Mutating a minibinder against an ester cyclase from Alphaproteobacteria

Target sequence: MTASDSYLTGLIERFYFEAWNKRDEDCAREILRENFDFRGSLGPVRIGPEGFIQYMHELWVGLPDFLCEIEEVVDAGDRAAARMKFSGTHEGPFYGVPGTGKTIVWAGGAFFKGDGRQITSLWVLGDIDSVKQQLGPAANASFI

Starting binder: SEEEKRRKEYVKELVEVAKENGLKYKVKYNKEYEVWVVFIYNKEGIFLSHVIIAKKRSEEKFLEGLEMIKELGKQQ

Co-folded model of the target and the binder:
């Protein structure tokens, strides 16, 4: 593919659109390396595909309809960055706040590394201040 | 497709079992990703749990969801 030799952009799209948005946990196991190093947009650190899947389940407790949108991608081969938009309806406990029914929307910057076949690490910094403003002053330090 | 029809039938049955158990519900469908989310509330409208029905492992999630909804109904 001439547009960057960008296997990593393809993996990023599968990560957000298949694993997250289509709830395809088998896709997550396929595209993430065994010792995948993950820091999520809301702060938690996880190791491996199963650690990441646990994070997905934890996030869905608060936001069962959670979705990821890619705003842009900058791909540099075995490194890439994505500007992200995250959203969901606050139905379950989230940052210690019982569900409010509000749509919560936040941005994030995601930094990916790949090894040619799989994603090896993902570091995401999310706009947590915005999330907490939307939840109100009772929000805890961590989303669970 | 037949798979789409089956998933829709799973969601309909989850809703029926919720009603039979005195629970309130909301259903959302994301057509782009073909994901159903069924939200379950007690009779006072307090959120209890959810069921996600997607293309992958839909029967497994449906059966788990049915069991969960019946259990929530017993606790109400």
């Amino acid at each position: 593919m001439t547009a960057s030799d960008s296997y990593l952009t393809g993996l990023i799209e599968r990560f957000y659109f298949e694993a997250w948005n289509k709830r395809d946990e088998d896709c997550a196991r396929e595209i993430l390396r065994e010792n995948f190093d993950f820091r999520g947009s809301l702060g938690p650190v996880r190791i491996g595909p199963e650690g990441f899947i646990q994070y997905m389940h934890e996030l869905w407790v608060g936001l069962p309809d959670f979705l990821c949108e890619i705003e842009e991608v900058v791909d540099a081969g075995d490194r890439a960055a994505a500007r992200m938009k995250f959203s969901g309806t606050h139905e379950g406990p989230f940052y210690g706040v019982p569900g409010t029914g509000k749509t919560i929307v936040w941005a994030g910057g995601a930094f990916f590394k790949g090894d040619g076949r799989q994603i090896t690490s993902l570091w995401v910094l999310g706009d947590i201040d915005s999330v907490k403003q939307q939840l109100g002053p009772a929000a805890n330090a961590s989303f669970i | 497709s037949e798979e789409e029809k089956r998933r829709k039938e799973y969601v309909k049955e989850l809703v029926e079992v919720a009603k039979e158990n005195g629970l309130k519900y909301k259903v959302k469908y994301n057509k782009e990703y073909e994901v159903w989310v069924v939200f379950i509330y007690n009779k006072e409208g307090i959120f209890l749990s959810h069921v996600i029905i997607a293309k992958k492992r839909s029967e497994e999630k449906f059966l788990e969801g049915l069991e969960m909804i019946k259990e929530l109904g017993k606790q109400q």

All structures and binding outcomes here were predicted by a computer model that scored the interface, and none was measured.

1. V37→F/R57→K was predicted to bind worse than the starting design. F37 kept valine's contacts with target P64 and D65 and also reached R23, but binder V35 and A54 lost touch with that arginine, perhaps displaced by the ring. K57 preserved the salt bridge to target D26. Either mutation could have been responsible.

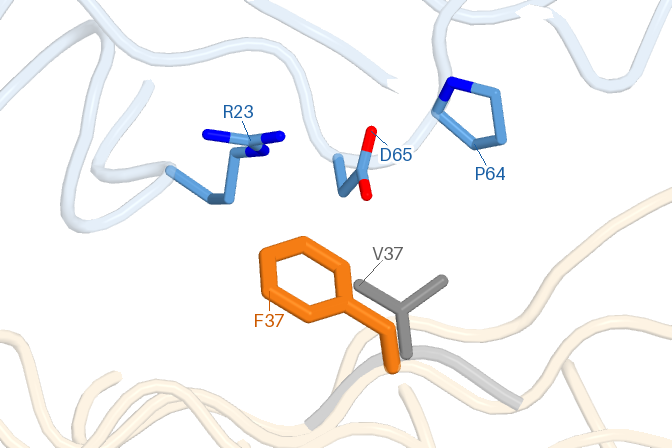
V37→F beside target R23, P64 and D65, with the old side chain gray, the new one orange and target residues blue. Only one of the repeated predictions is pictured each time, with dashes for its possible hydrogen bonds; the text goes by what most predictions agree on, which may be fewer bonds.

2. N30→F/F39→N, also made from the starting design, had a large negative predicted effect. Binder N30 had only grazed target L67, while F39 had rested against P64 and E91. The candidate could not be placed reliably on the target, so loss of nonpolar contact at 39 was only one possible explanation.

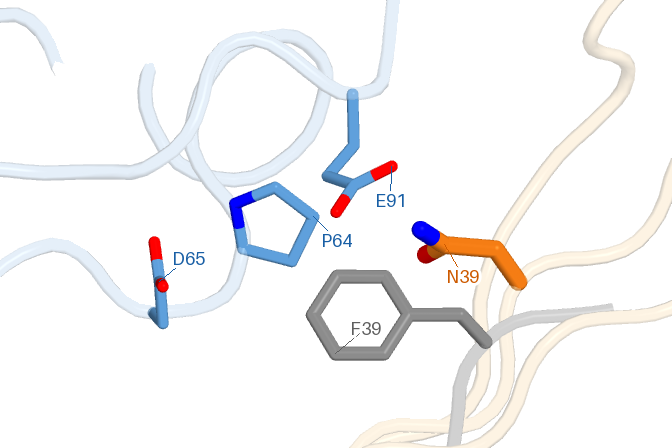
F39→N with target P64, D65 and E91.

3. Y33→R/R57→Q was far inferior by the score. Binder Y33 had nestled among target F17, N21, K22 and L67, hydrogen bonding to N21, and R57 had paired with D26. An aromatic ring and a salt-bridging side chain were removed together, and no dependable binding geometry emerged.

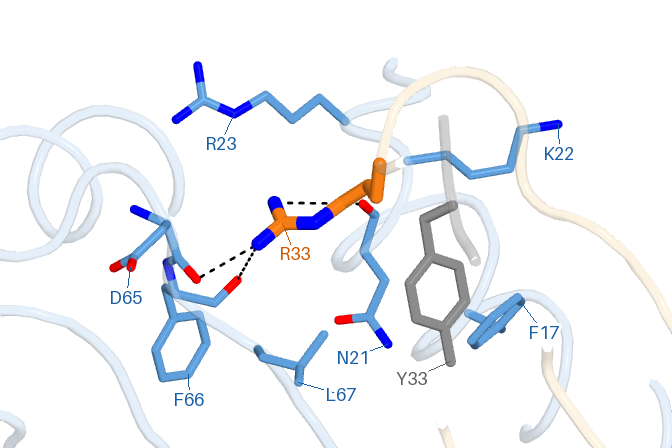
Y33→R among target residues including F17, N21, K22 and L67.

4. Y33→E was predicted to bind far worse. Glutamate still touched target N21 but gave up the hydrogen bond and the contacts with F17, K22 and L67, while binder V35 lost target R23. A small, charged group was probably a poor substitute for a ring on this partly hydrophobic patch.

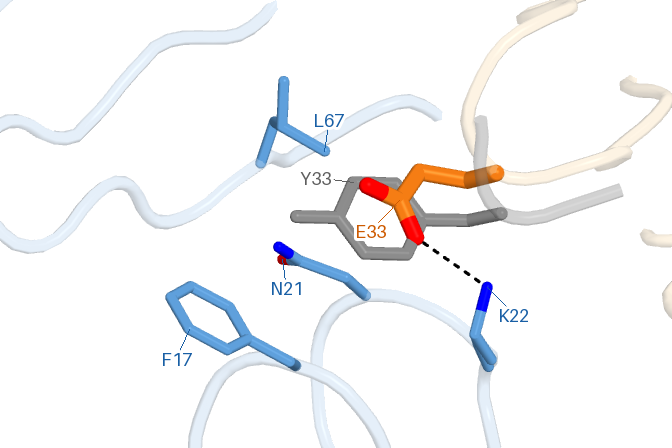
Y33→E with target F17, N21, K22 and L67.

5. E3→K/F39→M was predicted to bind better and became the best design so far, so both mutations were carried forward. Position 3, in the binder's first helix, had no lasting target contact before or after. M39, on the second strand, met target P64 and E91 as phenylalanine had. A more flexible side chain or the altered charge may have helped, but these contacts did not explain the gain.

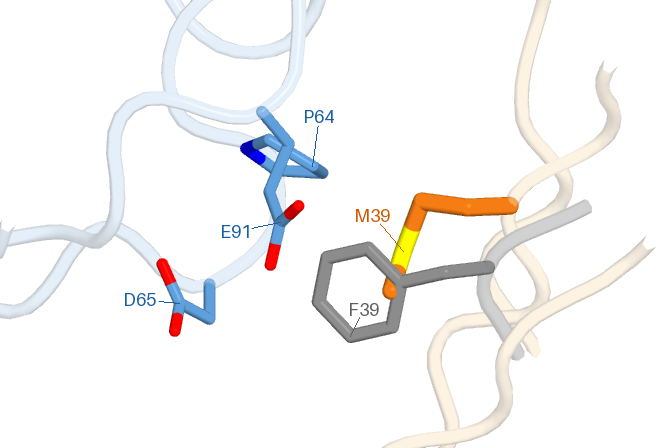
F39→M beside target P64, D65 and E91.

6. For V35→Q/K56→R, the predicted effect was strongly negative. Binder V35 had lain against target K22 and R23, and K56 had formed a salt bridge with D24. Arginine retained the charge, making the polar glutamine the more obvious suspect, but the modelled complex was too uncertain to confirm that.

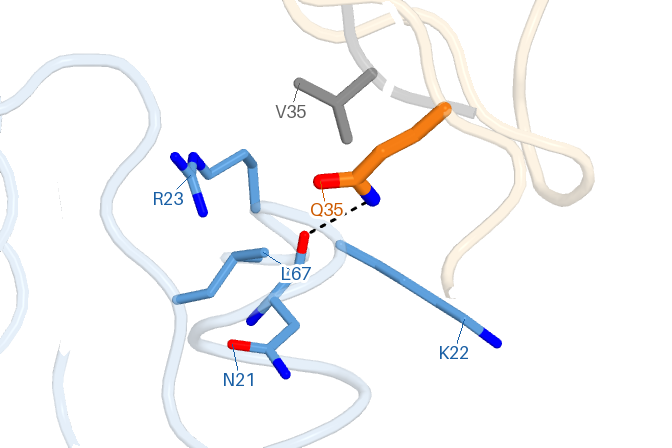
V35→Q with target N21, K22, R23 and L67.

7. Y33→K scored far below the best design so far, and the model found no convincing placement for it. As with glutamate and arginine, the likely problem was losing tyrosine's broad ring against target F17 and L67, since neither charge substituted for it.

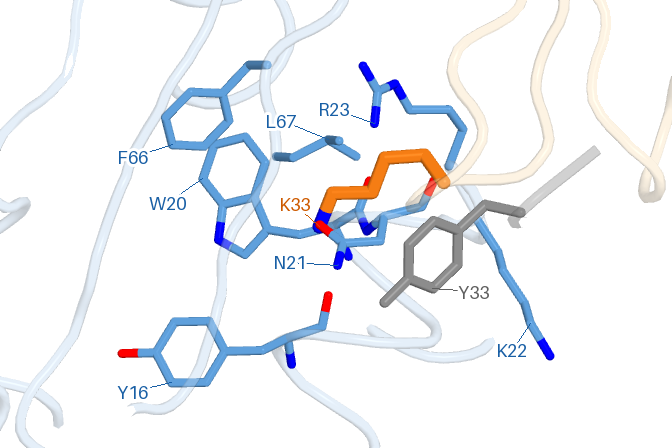
Y33→K overlaid on the earlier design's pose, near target residues including N21, K22 and L67.

8. V37→A/K61→R was predicted to bind much worse. Alanine scarcely reached target P64, where valine had fitted closely. R61, in the binder's second helix, gained a salt bridge to target E25, and binder K26 made extra contact with target E91. Lost packing at the proline may have outweighed those additions, though neither mutation was tested alone.

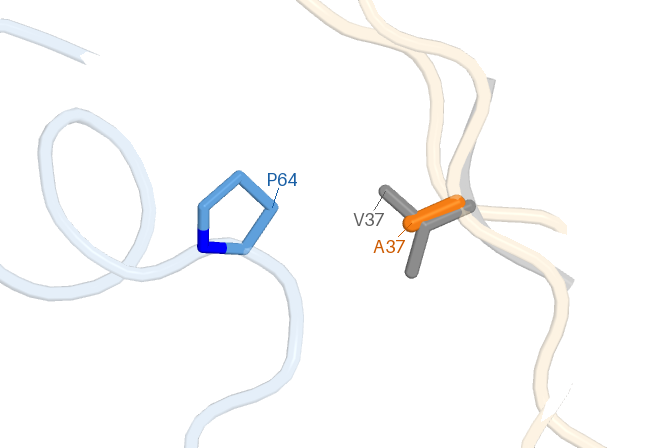
V37→A next to target P64.

9. K26→I/F47→L was far inferior by the score. Isoleucine gave up the salt bridge to target E91. Leucine merely brushed target V61, E91 and G92, whereas phenylalanine had covered E91, G92 and P93. Binder A54 also lost target R23. Both mutations thinned the contacts around E91, so their effects could not be separated.

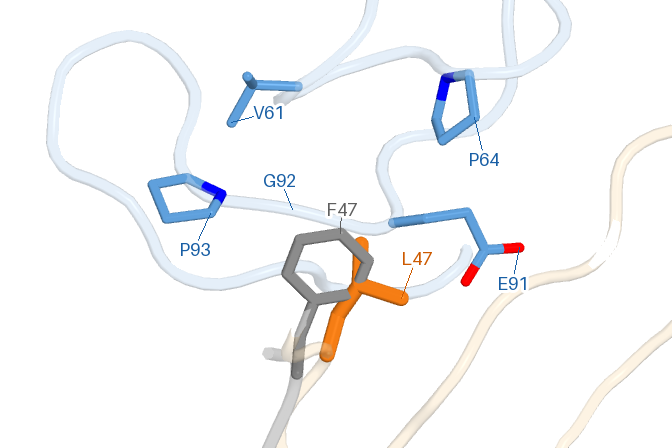
F47→L with target V61, P64, E91, G92 and P93.

10. R57→Y had a large negative predicted effect. The salt bridge from this binder loop to target D26 vanished, tyrosine found no stable partner, and binder F47 lost target P93. The charge pair apparently mattered more than any repulsion from nearby target R29.

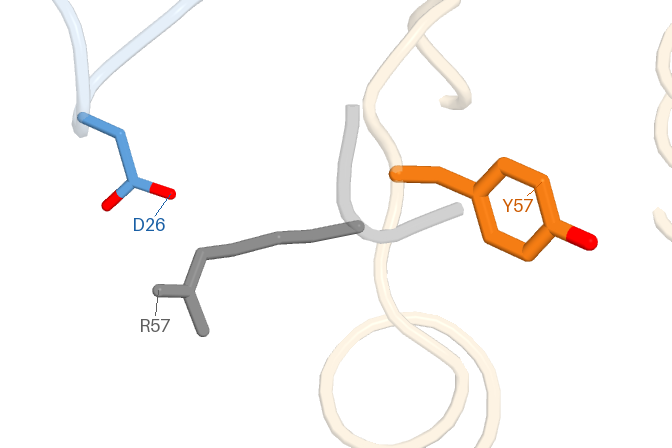
R57→Y beside target D26.

11. H50→F left predicted binding about unchanged and was not kept. On the binder's third strand, phenylalanine retained the contacts with target W60 and P64 and added V61. Binder K28 gained packing against target D65, while A54 lost target R23. Either ring seemed adequate here.

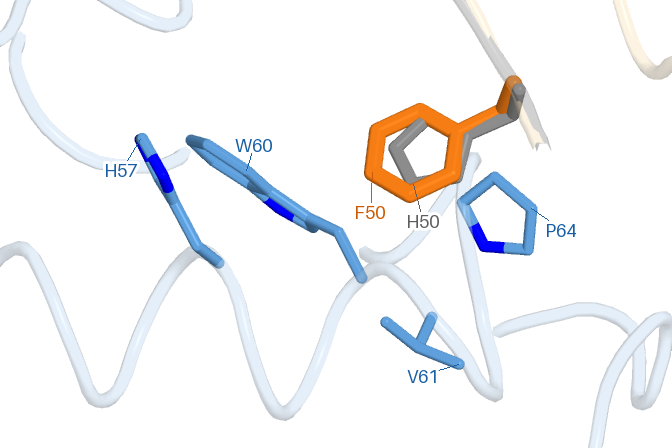
H50→F with target H57, W60, V61 and P64.

12. I52→H was superior by the score and joined K3 and M39 in the best design so far. Also on the third strand, histidine kept isoleucine's contacts with target R23 and W60 while adding hydrogen bonds to R23 and the backbone of P64. Those bonds plausibly explained the gain, since histidine can both pack and satisfy polar groups. Elsewhere, binder V37 gained target D65, F47 traded target P93 for P64, A54 lost target R23, and K28 lost a salt bridge to target E91.

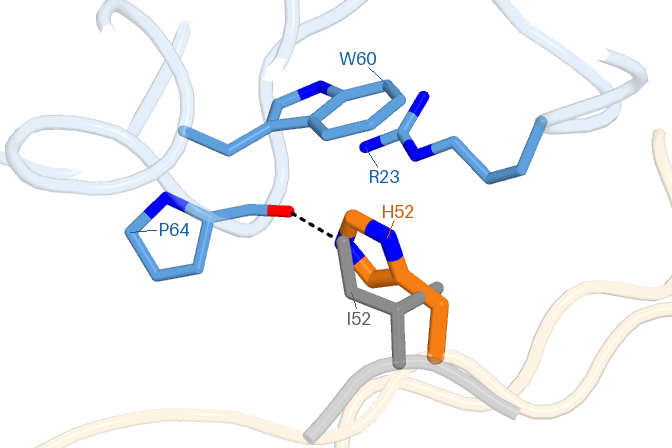
I52→H among target R23, W60 and P64.

13. M39→L was roughly neutral by the score, so methionine stayed. Leucine touched the same target residues, P64 and E91, while binder K28 regained its bridge to E91 and binder F47 lost P64. The site appeared to accept either aliphatic side chain.

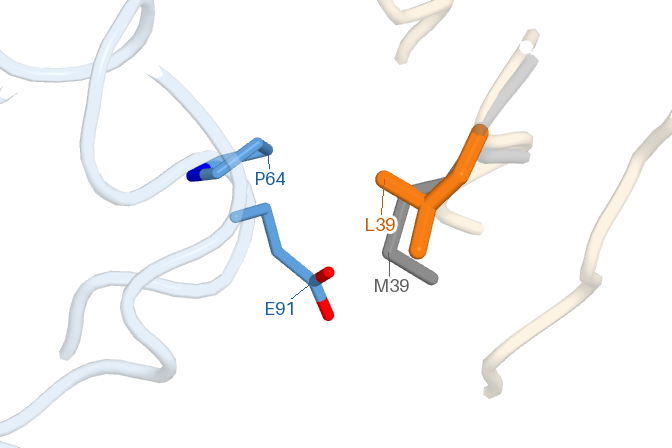
M39→L beside target P64 and E91.

14. K28→R was predicted to bind about equally well and was not adopted. On the binder's first strand, arginine maintained the salt bridge to target D65 but dropped the hydrogen bond to T89, suggesting that the charge was the more important feature.

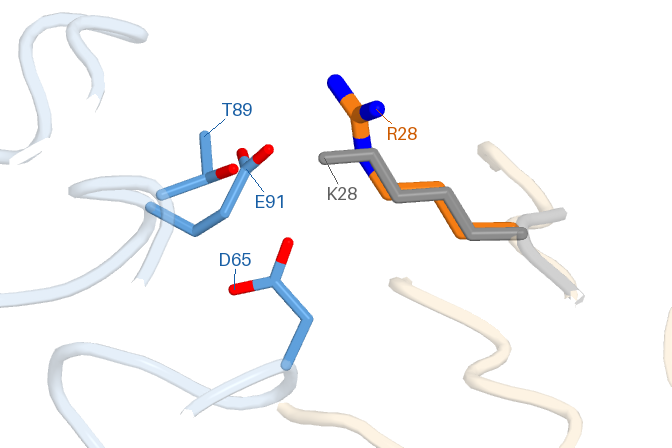
K28→R with target D65, T89 and E91.

15. For K26→F/K28→Y, predicted binding was far worse, with no trustworthy arrangement of the complex. The binder's lysines had paired with target E91 and D65, respectively. Neutral rings presumably could not complement this acidic patch, although each mutation's share was unknown.

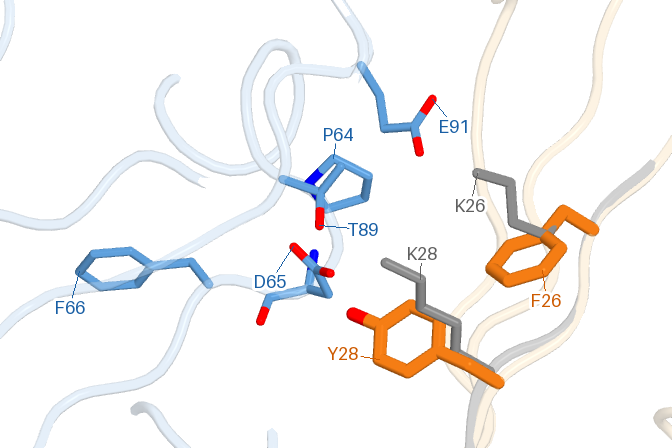
K26→F/K28→Y overlaid on the earlier design's pose, with target P64, D65, F66, T89 and E91.

16. F47→M made little difference to the score, and phenylalanine was retained. Methionine covered the same target residues, P64, E91 and G92, and binder K28 again bridged to E91. An aromatic ring therefore seemed unnecessary at this loop position.

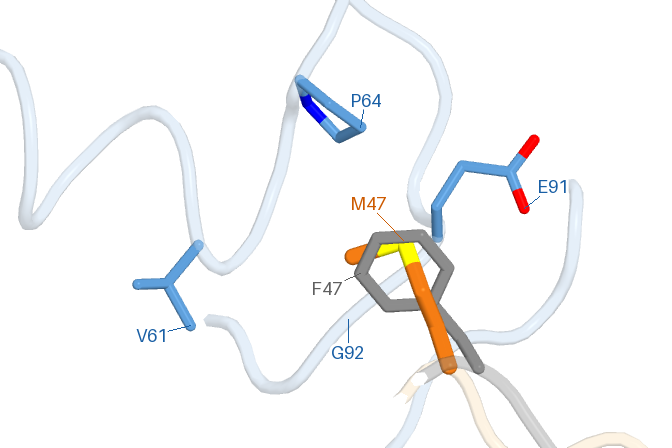
F47→M beside target V61, P64, E91 and G92.

The best design overall carried E3→K/F39→M/I52→H and was predicted to bind far better than the start, with a confidently modelled interface.

Final sequence: SEKEKRRKEYVKELVEVAKENGLKYKVKYNKEYEVWVVMIYNKEGIFLSHVHIAKKRSEEKFLEGLEMIKELGKQQ

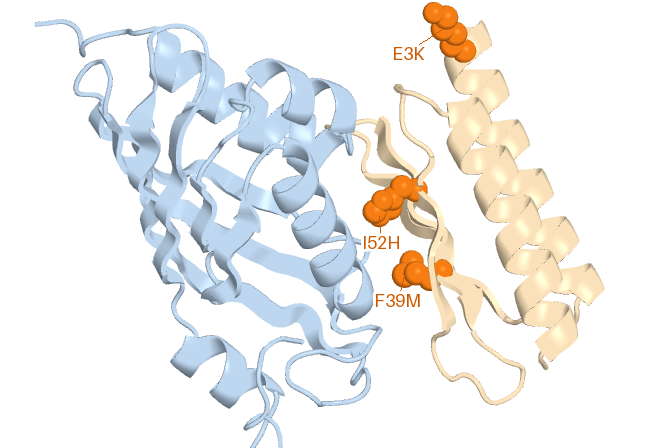
The final complex, with the target pale blue, the binder pale orange and the mutated side chains as orange spheres.

Against this target, the predictions favored binder strands that covered target P64 and W60. That meant valine at binder position 37, methionine or leucine at 39, histidine or phenylalanine at 50, and a hydrogen-bonding histidine at 52. In the binder's loops, position 47 took phenylalanine or methionine, and tyrosine suited position 33, facing target F17, N21 and L67. Binder V35 sat against target K22 and R23.

They also favored positive charges opposite the target's acidic residues: binder K26 with target E91, lysine or arginine at 28 with D65, K56 with D24, and R57 with D26. Binder Y41 hydrogen bonded to target E91 but was never varied.

The clearest things to avoid were a charged residue at 33 and replacing the arginine at 57 with tyrosine. Shrinking or enlarging V37, placing polar amides at 35 or 39, using leucine at 47 and neutralizing K26 or K28 were also disfavored, but only in double mutants, so those warnings were less certain.